User: The target is a bacterial RNA-binding protein, or possibly one domain of it. Where does this nanobody sit on it?

Target: MTSENYLSQTRELAGVPVNVTSYKIGDRFYCHVSSVDPGATIARVEAASSAAAETLALGKAAARLSGKRG

Starting nanobody: QVQLAESGGGLVQPGGSLRLSCSASGGSGSIDVMGWYRQAPGKQRELVASILMFGVVITNYADSVKGRFTISRDNVEKRVYLEMNNLKPEDTAVYYCNANIENKSYWGQGTQVTVSS

Modelled complex:
Amino acid sequence: MTSENYLSQTRELAGVPVNVTSYKIGDRFYCHVSSVDPGATIARVEAASSAAAETLALGKAAARLSGKRG
Amino acid sequence: QVQLAESGGGLVQPGGSLRLSCSASGGSGSIDVMGWYRQAPGKQRELVASILMFGVVITNYADSVKGRFTISRDNVEKRVYLEMNNLKPEDTAVYYCNANIENKSYWGQGTQVTVSS
């Protein structure tokens, strides 16, 4: 099964540069937010739409970067 | 059951402005993301803008509306707004409010926006 609609962009989140990677596998949408350095995943989500996945992933990553570790 | 009620659509001339409002009522569970989609005749429904309903403000916009449309929220009242400026004929569509709650999508009935001279 291959990914489709791959998009990657760099964004600043809570003062930290992050990479936001979105893609689709089948009818499921995924978004990963990772640090630019060292490249570790900060948050990832699966959702019913690309917009929901991205918005949620950014929200989770922002919370983790601000020190609200769960 | 959660119910979504849109308002603010209408007829406007090119270059004009409209403000859409959507409120969520009923149901249980926390709303994760709310947003606006639109569907023009003969086209598929597409994202316009989305916003996180908790914590810091996180927004997402379609490229075609960036700089012209602004999404905002009242997460206490479970309400979102779409301020649409510099409207163009290609923005003509039915605009639907969407809410995502625990990995499920819910939709309003839609409000018509028509941009025509």
């Amino acid at each position: 099964m291959t990914s489709e609609n791959y998009l990657s962009q760099t964004r600043e989140l809570a003062g930290v540069p992050v990479n936001v990677t979105s893609y689709k596998i089948g009818d499921r949408f995924y978004c990963h937010v990772s640090s630019v350095d060292p490249g570790a995943t900060i948050a990832r989500v699966e959702a019913a739409s690309s917009a929901a996945a991205e918005t949620l992933a950014l929200g989770k990553a922002a919370a983790r970067l601000s020190g609200k570790r769960g | 059951q959660v119910q979504l009620a849109e308002s603010g659509g209408g007829l406007v001339q090119p270059g004009g402005s409209l403000r859409l409002s959507c409120s969520a009522s009923g149901g249980s569970g926390s709303i994760d993301v709310m947003g606006w989609y639109r569907q023009a005749p003969g086209k598929q429904r597409e994202l316009v803008a989305s916003i996180l309903m908790f914590g810091v403000v996180i927004t997402n916009y379609a490229d075609s509306v960036k700089g012209r449309f602004t999404i905002s929220r009242d997460n206490v009242e479970k309400r979102v707004y779409l301020e649409m400026n510099n409207l163009k004929p290609e923005d003509t569509a039915v605009y639907y409010c969407n809410a995502n709650i625990e990995n499920k999508s819910y939709w309003g009935q839609g409000t018509q926006v028509t941009v025509s001279s």

Expert: The site centres on a helical stretch of the target, Ala51 to Ala62, with nearby loop and strand residues. All structures and binding effects here are computed predictions that experiments would have to confirm. Numbering is sequential along each chain, not by an antibody scheme. Every mutation is in the nanobody, and each variant is compared with the baseline, the best design so far.

User: What about p.Ser50Glu with p.Asn103Asp? Ser50 in CDR2 hydrogen-bonds to target Thr55, while Asn103 in CDR3 grazes target Glu46 and Ala47.

Expert: This variant ranks lower and has no reliable pose. Glutamate's charge may be unwelcome against the uncharged helix face, though either mutation could be responsible.

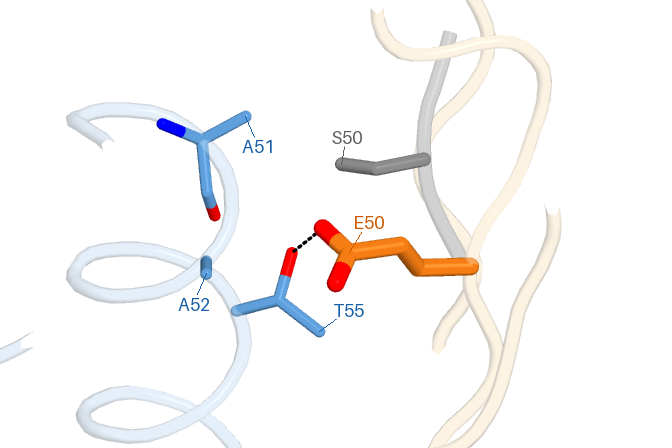
Position 50 with p.Ser50Glu, near target Ala51, Ala52 and Thr55; the old side chain is gray, the new orange and the target blue. Throughout, dashed lines are the polar contacts of just the one model drawn; a bond that most other predictions lack is treated as absent in the text.

User: And p.Asp32Met, p.Ile51Asn and p.Leu52Ser? Asp32 in CDR1 rests on target Leu56, Ile51 brushes target Thr55, and Leu52 contacts both.

Expert: They are expected to hurt, and the placement becomes uncertain. Replacing two hydrophobic CDR2 residues with polar ones may weaken packing.

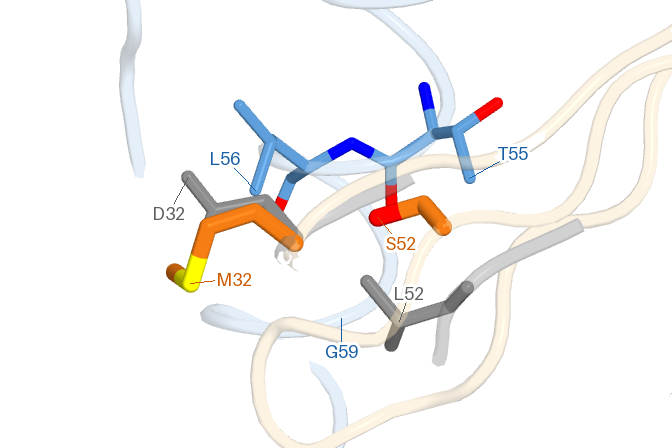
Mutations p.Leu52Ser and p.Asp32Met, overlaid on the baseline pose, beside target Thr55 and Leu56.

User: How about p.Val33Tyr with p.Ser50Val? Val33 lies against target Thr55 and Leu56, and Ser50 bonds to that threonine.

Expert: The ranking is about level, so the baseline stays. The pose shifts: Tyr33 meets target Ala52 and Leu56, Val50 meets Ala51 and Ala52, and nanobody Phe54 and Asn60 gain contacts. New packing may offset the lost hydrogen bond.

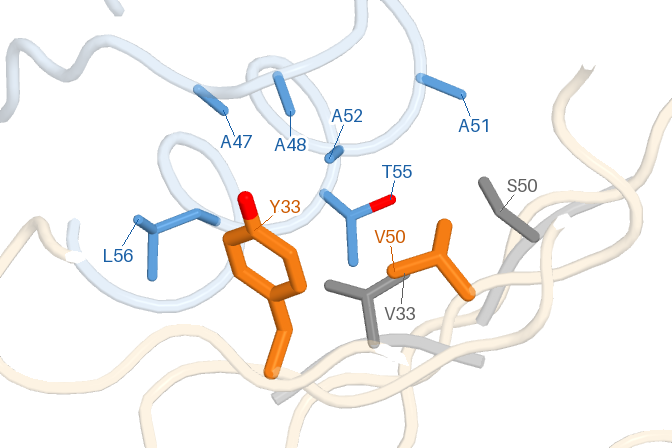
Mutations p.Val33Tyr and p.Ser50Val near target Ala51, Ala52, Thr55 and Leu56.

User: Suppose p.Val33Tyr comes with p.Leu52Asn and p.Asn103His? Val33 and Leu52 cover target Thr55 and Leu56; Asn103 is peripheral.

Expert: That is inferior by the score, without a dependable pose. Both polar replacements of Leu52 accompany a decline, hinting that its hydrophobic surface matters, though neither is isolated.

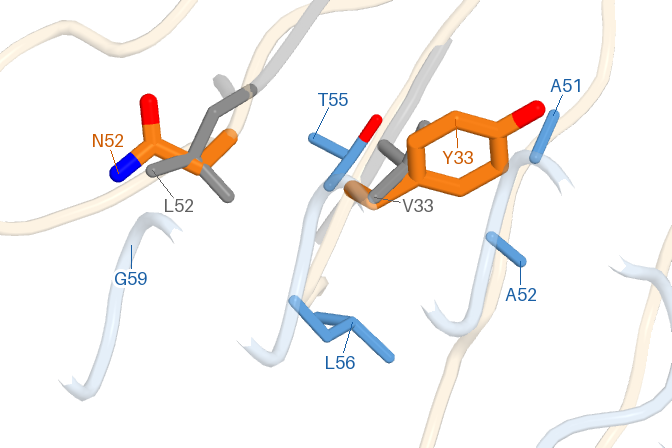
Mutations p.Val33Tyr and p.Leu52Asn beside target Ala52, Thr55 and Leu56.

User: What of p.Ser50Tyr and p.Asn100Ser? Ser50 bonds to target Thr55, and Asn100 in CDR3 touches target Ala52.

Expert: The pair ranks lower, with no clear docking position. Tyrosine may crowd the helix, while serine offers less surface for packing.

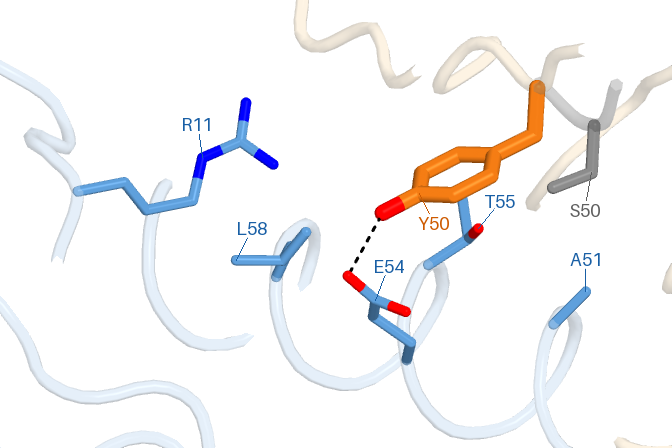
Mutation p.Ser50Tyr near target Ala51, Glu54 and Thr55.

User: And p.Phe54Tyr with p.Asn100Phe? Phe54 in CDR2 leans on target Leu56, and Asn100 on target Ala52.

Expert: This variant ranks higher and becomes the baseline. Phe100 spans target Ala47, Ala52 and Leu56, while Tyr54 only skims Leu56 and nanobody Leu52 loses it. The small alanines plausibly leave room for a broad hydrophobic ring, although both mutations share the result.

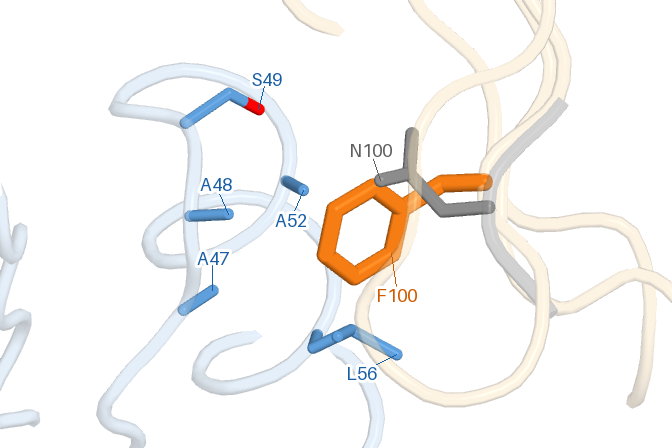
Mutation p.Asn100Phe among target Ala47, Ala52 and Leu56.

User: How do p.Asp32Val and p.Phe100Met fare? Asp32 contacts target Leu56, which Phe100 covers along with Ala47 and Ala52.

Expert: They are expected to hurt badly, and no convincing pose emerges. Flexible methionine may be a poor substitute for a flat ring, but Val32 could contribute too.

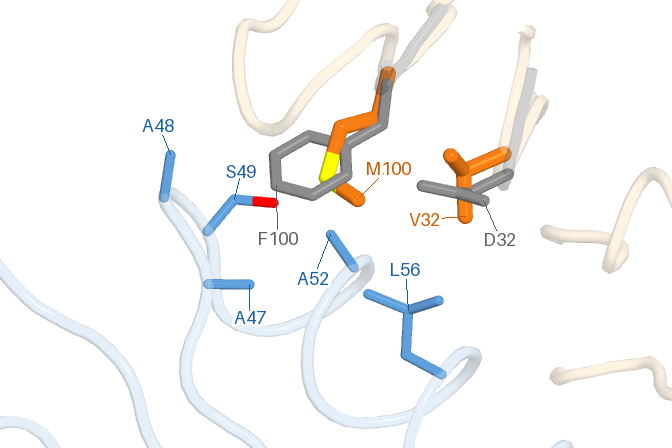
Mutations p.Phe100Met and p.Asp32Val near target Ala47, Ala52 and Leu56.

User: What about p.Gly29Phe in CDR1 and p.Lys104Arg in CDR3? Neither original residue keeps steady contact with the target.

Expert: The variant is superior by the score, so both carry forward. Neither new residue holds a contact either, but Tyr54 settles onto target Leu56 and Phe100 adds target Ala48. The effect may be indirect, through loop shape; the contacts don't establish a cause.

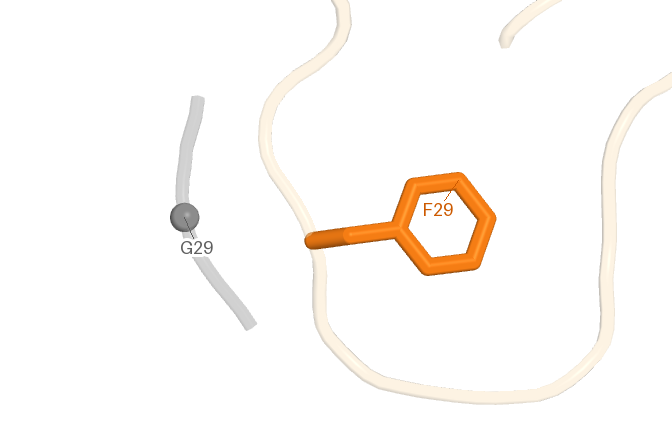
Mutation p.Gly29Phe, with no target residue close enough to draw.

User: And p.Arg104Gly with p.Ser105Leu? Arg104 has no lasting target contact, and Ser105 grazes target Ser49.

Expert: These rank lower. Leu105 lies against target Ala48 and Ser49, and Asp32 gains contact with target Leu56, but Asn103 loses the baseline's hydrogen bond to the target Ala48 backbone. Glycine may loosen CDR3, costing more than the added packing returns.

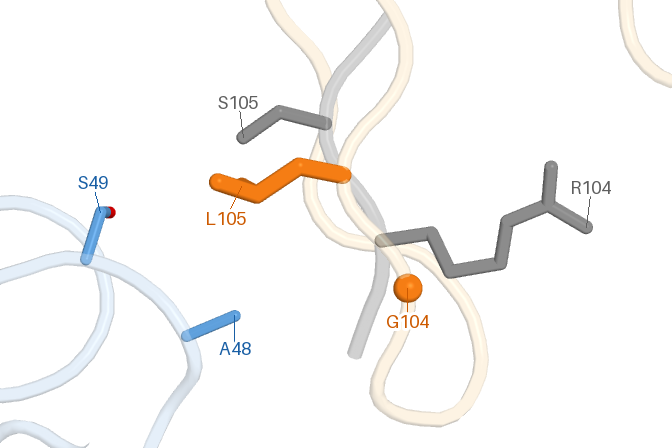
Mutations p.Ser105Leu and p.Arg104Gly beside target Ala48 and Ser49.

User: What happens with p.Tyr54Phe and p.Phe100Leu? Tyr54 touches target Leu56; Phe100 now covers target Ala47, Ala48, Ser49, Ala52 and Leu56.

Expert: The ranking falls sharply, and the pose is unresolved. Position 54 merely reverts to its starting residue, so suspicion falls more on leucine, which may not span the patch.

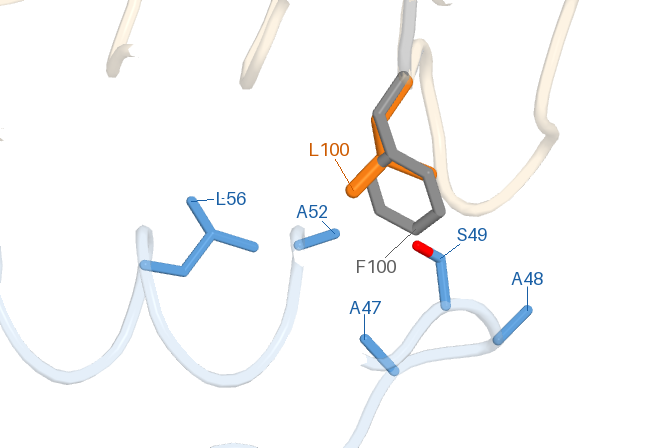
Mutation p.Phe100Leu, overlaid on the baseline pose, near target Ala47, Ala52 and Leu56.

User: Suppose p.Phe100Leu is paired with p.Asn103Asp? Phe100 covers that patch, and Asn103 bonds to the target Ala48 backbone.

Expert: This is far inferior by the score. Leu100 keeps only target Leu56, and Asp103 just brushes target Glu46. Nanobody Leu52 slides from target Thr55 to Gly59, and Asn60 loses target Arg11 and Glu54. The ring may be what holds CDR3 in position.

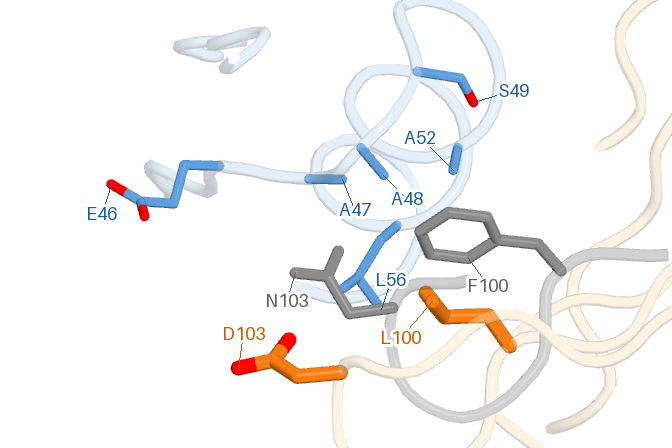
Mutations p.Phe100Leu and p.Asn103Asp near target Glu46, Ala48 and Leu56.

User: And p.Ile58Thr with p.Phe100Leu? Ile58 in CDR2 rests on target Leu58 and Gly59, and Phe100 on its alanine-rich patch.

Expert: They rank much lower, with no trustworthy pose. Both shrink hydrophobic side chains. Leu100 fares poorly with each partner, which implicates it and leaves threonine's share unclear.

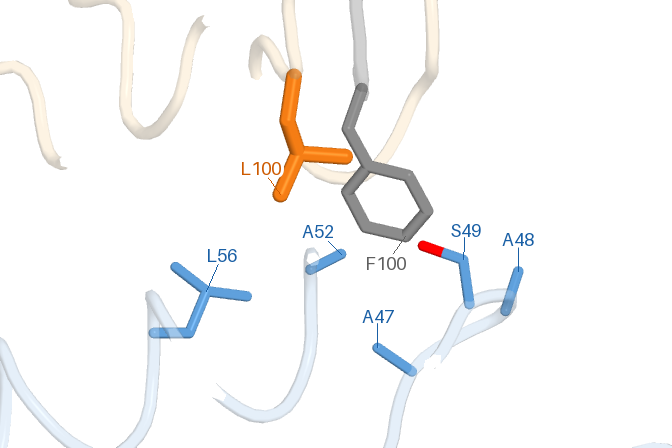
Mutation p.Phe100Leu beside target Ala47, Ala52 and Leu56.

User: What of p.Tyr54Leu and p.Ile58Asn? Tyr54 meets target Leu56, and Ile58 meets target Leu58 and Gly59.

Expert: A large loss is expected, and the placement is doubtful. Asparagine probably suits that nonpolar surface poorly, and losing the ring at 54 may add to the cost.

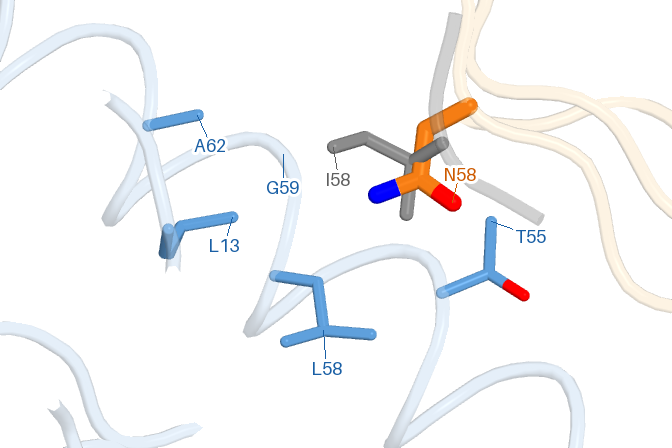
Mutation p.Ile58Asn near target Leu13, Leu58, Gly59 and Ala62.

User: How about p.Ser50Leu with p.Ser105Thr? Ser50 hydrogen-bonds to target Thr55; Ser105 skims target Ser49.

Expert: The variant ranks far lower. Leu50 touches target Ala51 but cannot make the hydrogen bond, and Thr105 grazes target Ala48. Nanobody Leu52 trades target Thr55 for Gly59, Tyr54 loses target Leu56, and Asn60 loses its bond to target Arg11. Leucine's bulk may displace CDR2.

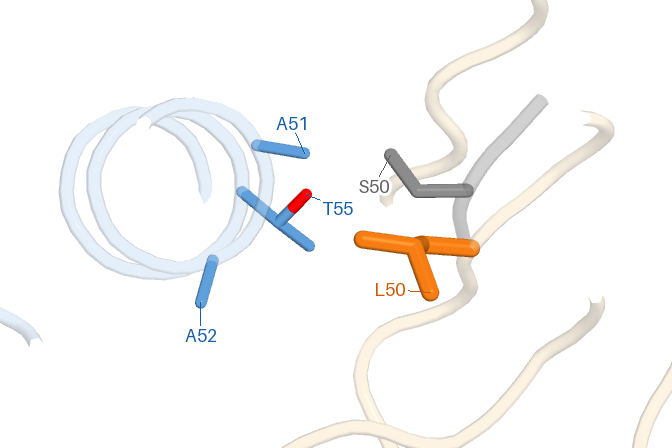
Mutation p.Ser50Leu beside target Ala51, Ala52 and Thr55.

User: And p.Ser50Asn, p.Asn103Asp and p.Ser105Gly? Ser50 bonds to target Thr55, Asn103 bonds to the target Ala48 backbone, and Ser105 lightly touches target Ser49.

Expert: This is far superior by the score and becomes the baseline. Asn50 hydrogen-bonds to both target Thr55 and the Ala51 backbone. Asp103 keeps the Ala48 bond and adds a salt bridge to target Arg28. Gly105 makes no steady contact, while Asp32 gains target Leu56. The added polar pairings probably help, but Asp103 also appears in lower-ranked variants, so any benefit seems to depend on its surroundings.

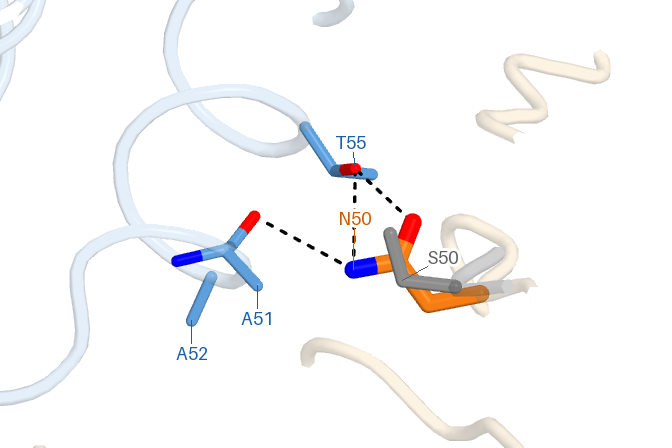
Mutation p.Ser50Asn near target Ala51, Ala52 and Thr55.

User: What about p.Ile51Asn with p.Thr59Phe in CDR2? Ile51 brushes target Thr55, and Thr59's backbone hydrogen-bonds to target Arg11.

Expert: They are expected to hurt greatly, leaving no credible pose. Ile51 typically points into a nanobody's core, so asparagine may unsettle CDR2. A backbone bond needs no particular side chain, leaving phenylalanine's role unexplained.

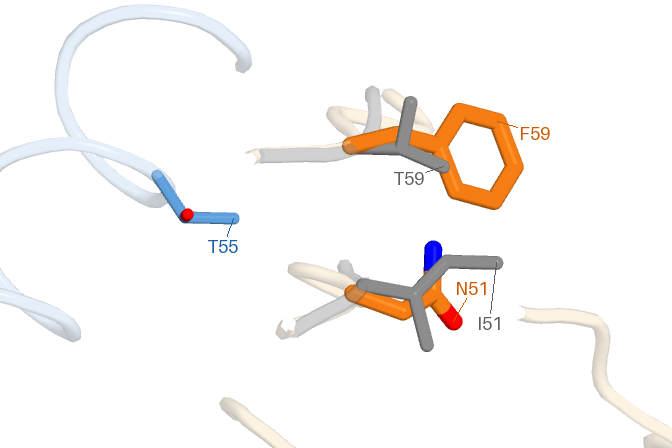
Mutations p.Thr59Phe and p.Ile51Asn, overlaid on the baseline pose, with target Thr55.

User: And p.Tyr54Ile with p.Asp103Glu? Tyr54 rests on target Leu56, while Asp103 pairs with target Arg28 and the Ala48 backbone.

Expert: These rank much lower. Neither new residue keeps steady contact, though Leu52 gains target Gly59. Glutamate preserves the charge but may be too long for this geometry, and isoleucine may lack the ring's reach.

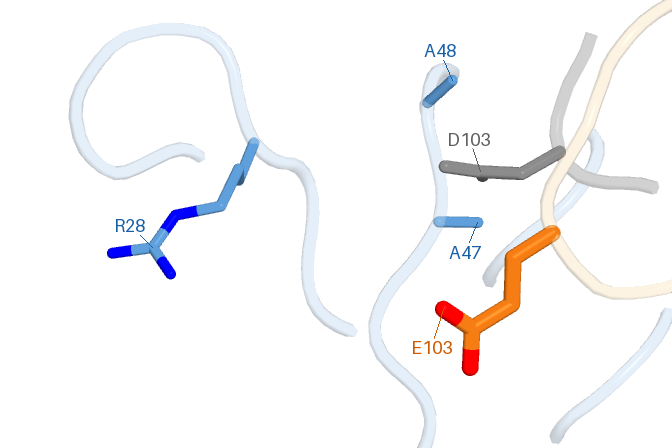
Mutation p.Asp103Glu near target Arg28, Ala47 and Ala48.

User: Which design comes out best, and what does this target want?

Expert: The best carries p.Gly29Phe, p.Ser50Asn, p.Phe54Tyr, p.Asn100Phe, p.Asn103Asp, p.Lys104Arg and p.Ser105Gly. It ranks far higher than the start, with a confidently predicted interface.

Final nanobody: QVQLAESGGGLVQPGGSLRLSCSASGGSFSIDVMGWYRQAPGKQRELVANILMYGVVITNYADSVKGRFTISRDNVEKRVYLEMNNLKPEDTAVYYCNAFIEDRGYWGQGTQVTVSS

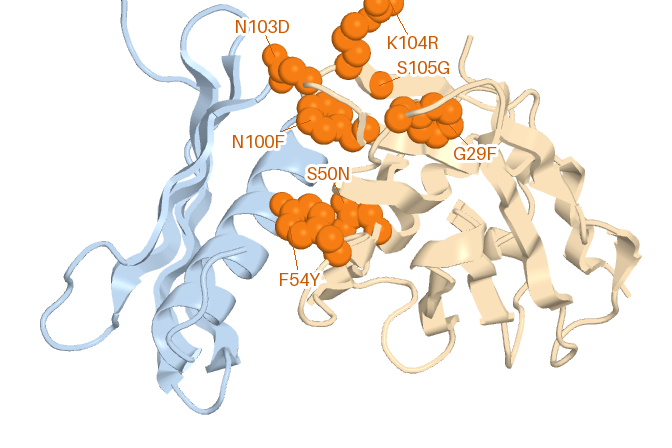
The final complex, with the target pale blue, the nanobody pale orange and side chains that differ from the start as orange spheres.

The predictions favor hydrophobic cover over the target helix: phenylalanine at nanobody position 100 across the alanine-rich patch, an aromatic ring at 54 on target Leu56, and aliphatic Val33, Leu47, Leu52 and Ile58 along the helix face.

They also favor compact polar partners: asparagine at 50 for target Thr55 and the Ala51 backbone, and aspartate at 103 for target Arg28 and the Ala48 backbone. Nanobody Asn60 and the Thr59 backbone hold target Arg11.

Since mutations come in groups, individual effects remain inferences. The predictions argue against leucine or methionine at 100, bulky or charged residues at 50, polar replacements at 51, 52 or 58, and lengthening the acid at 103.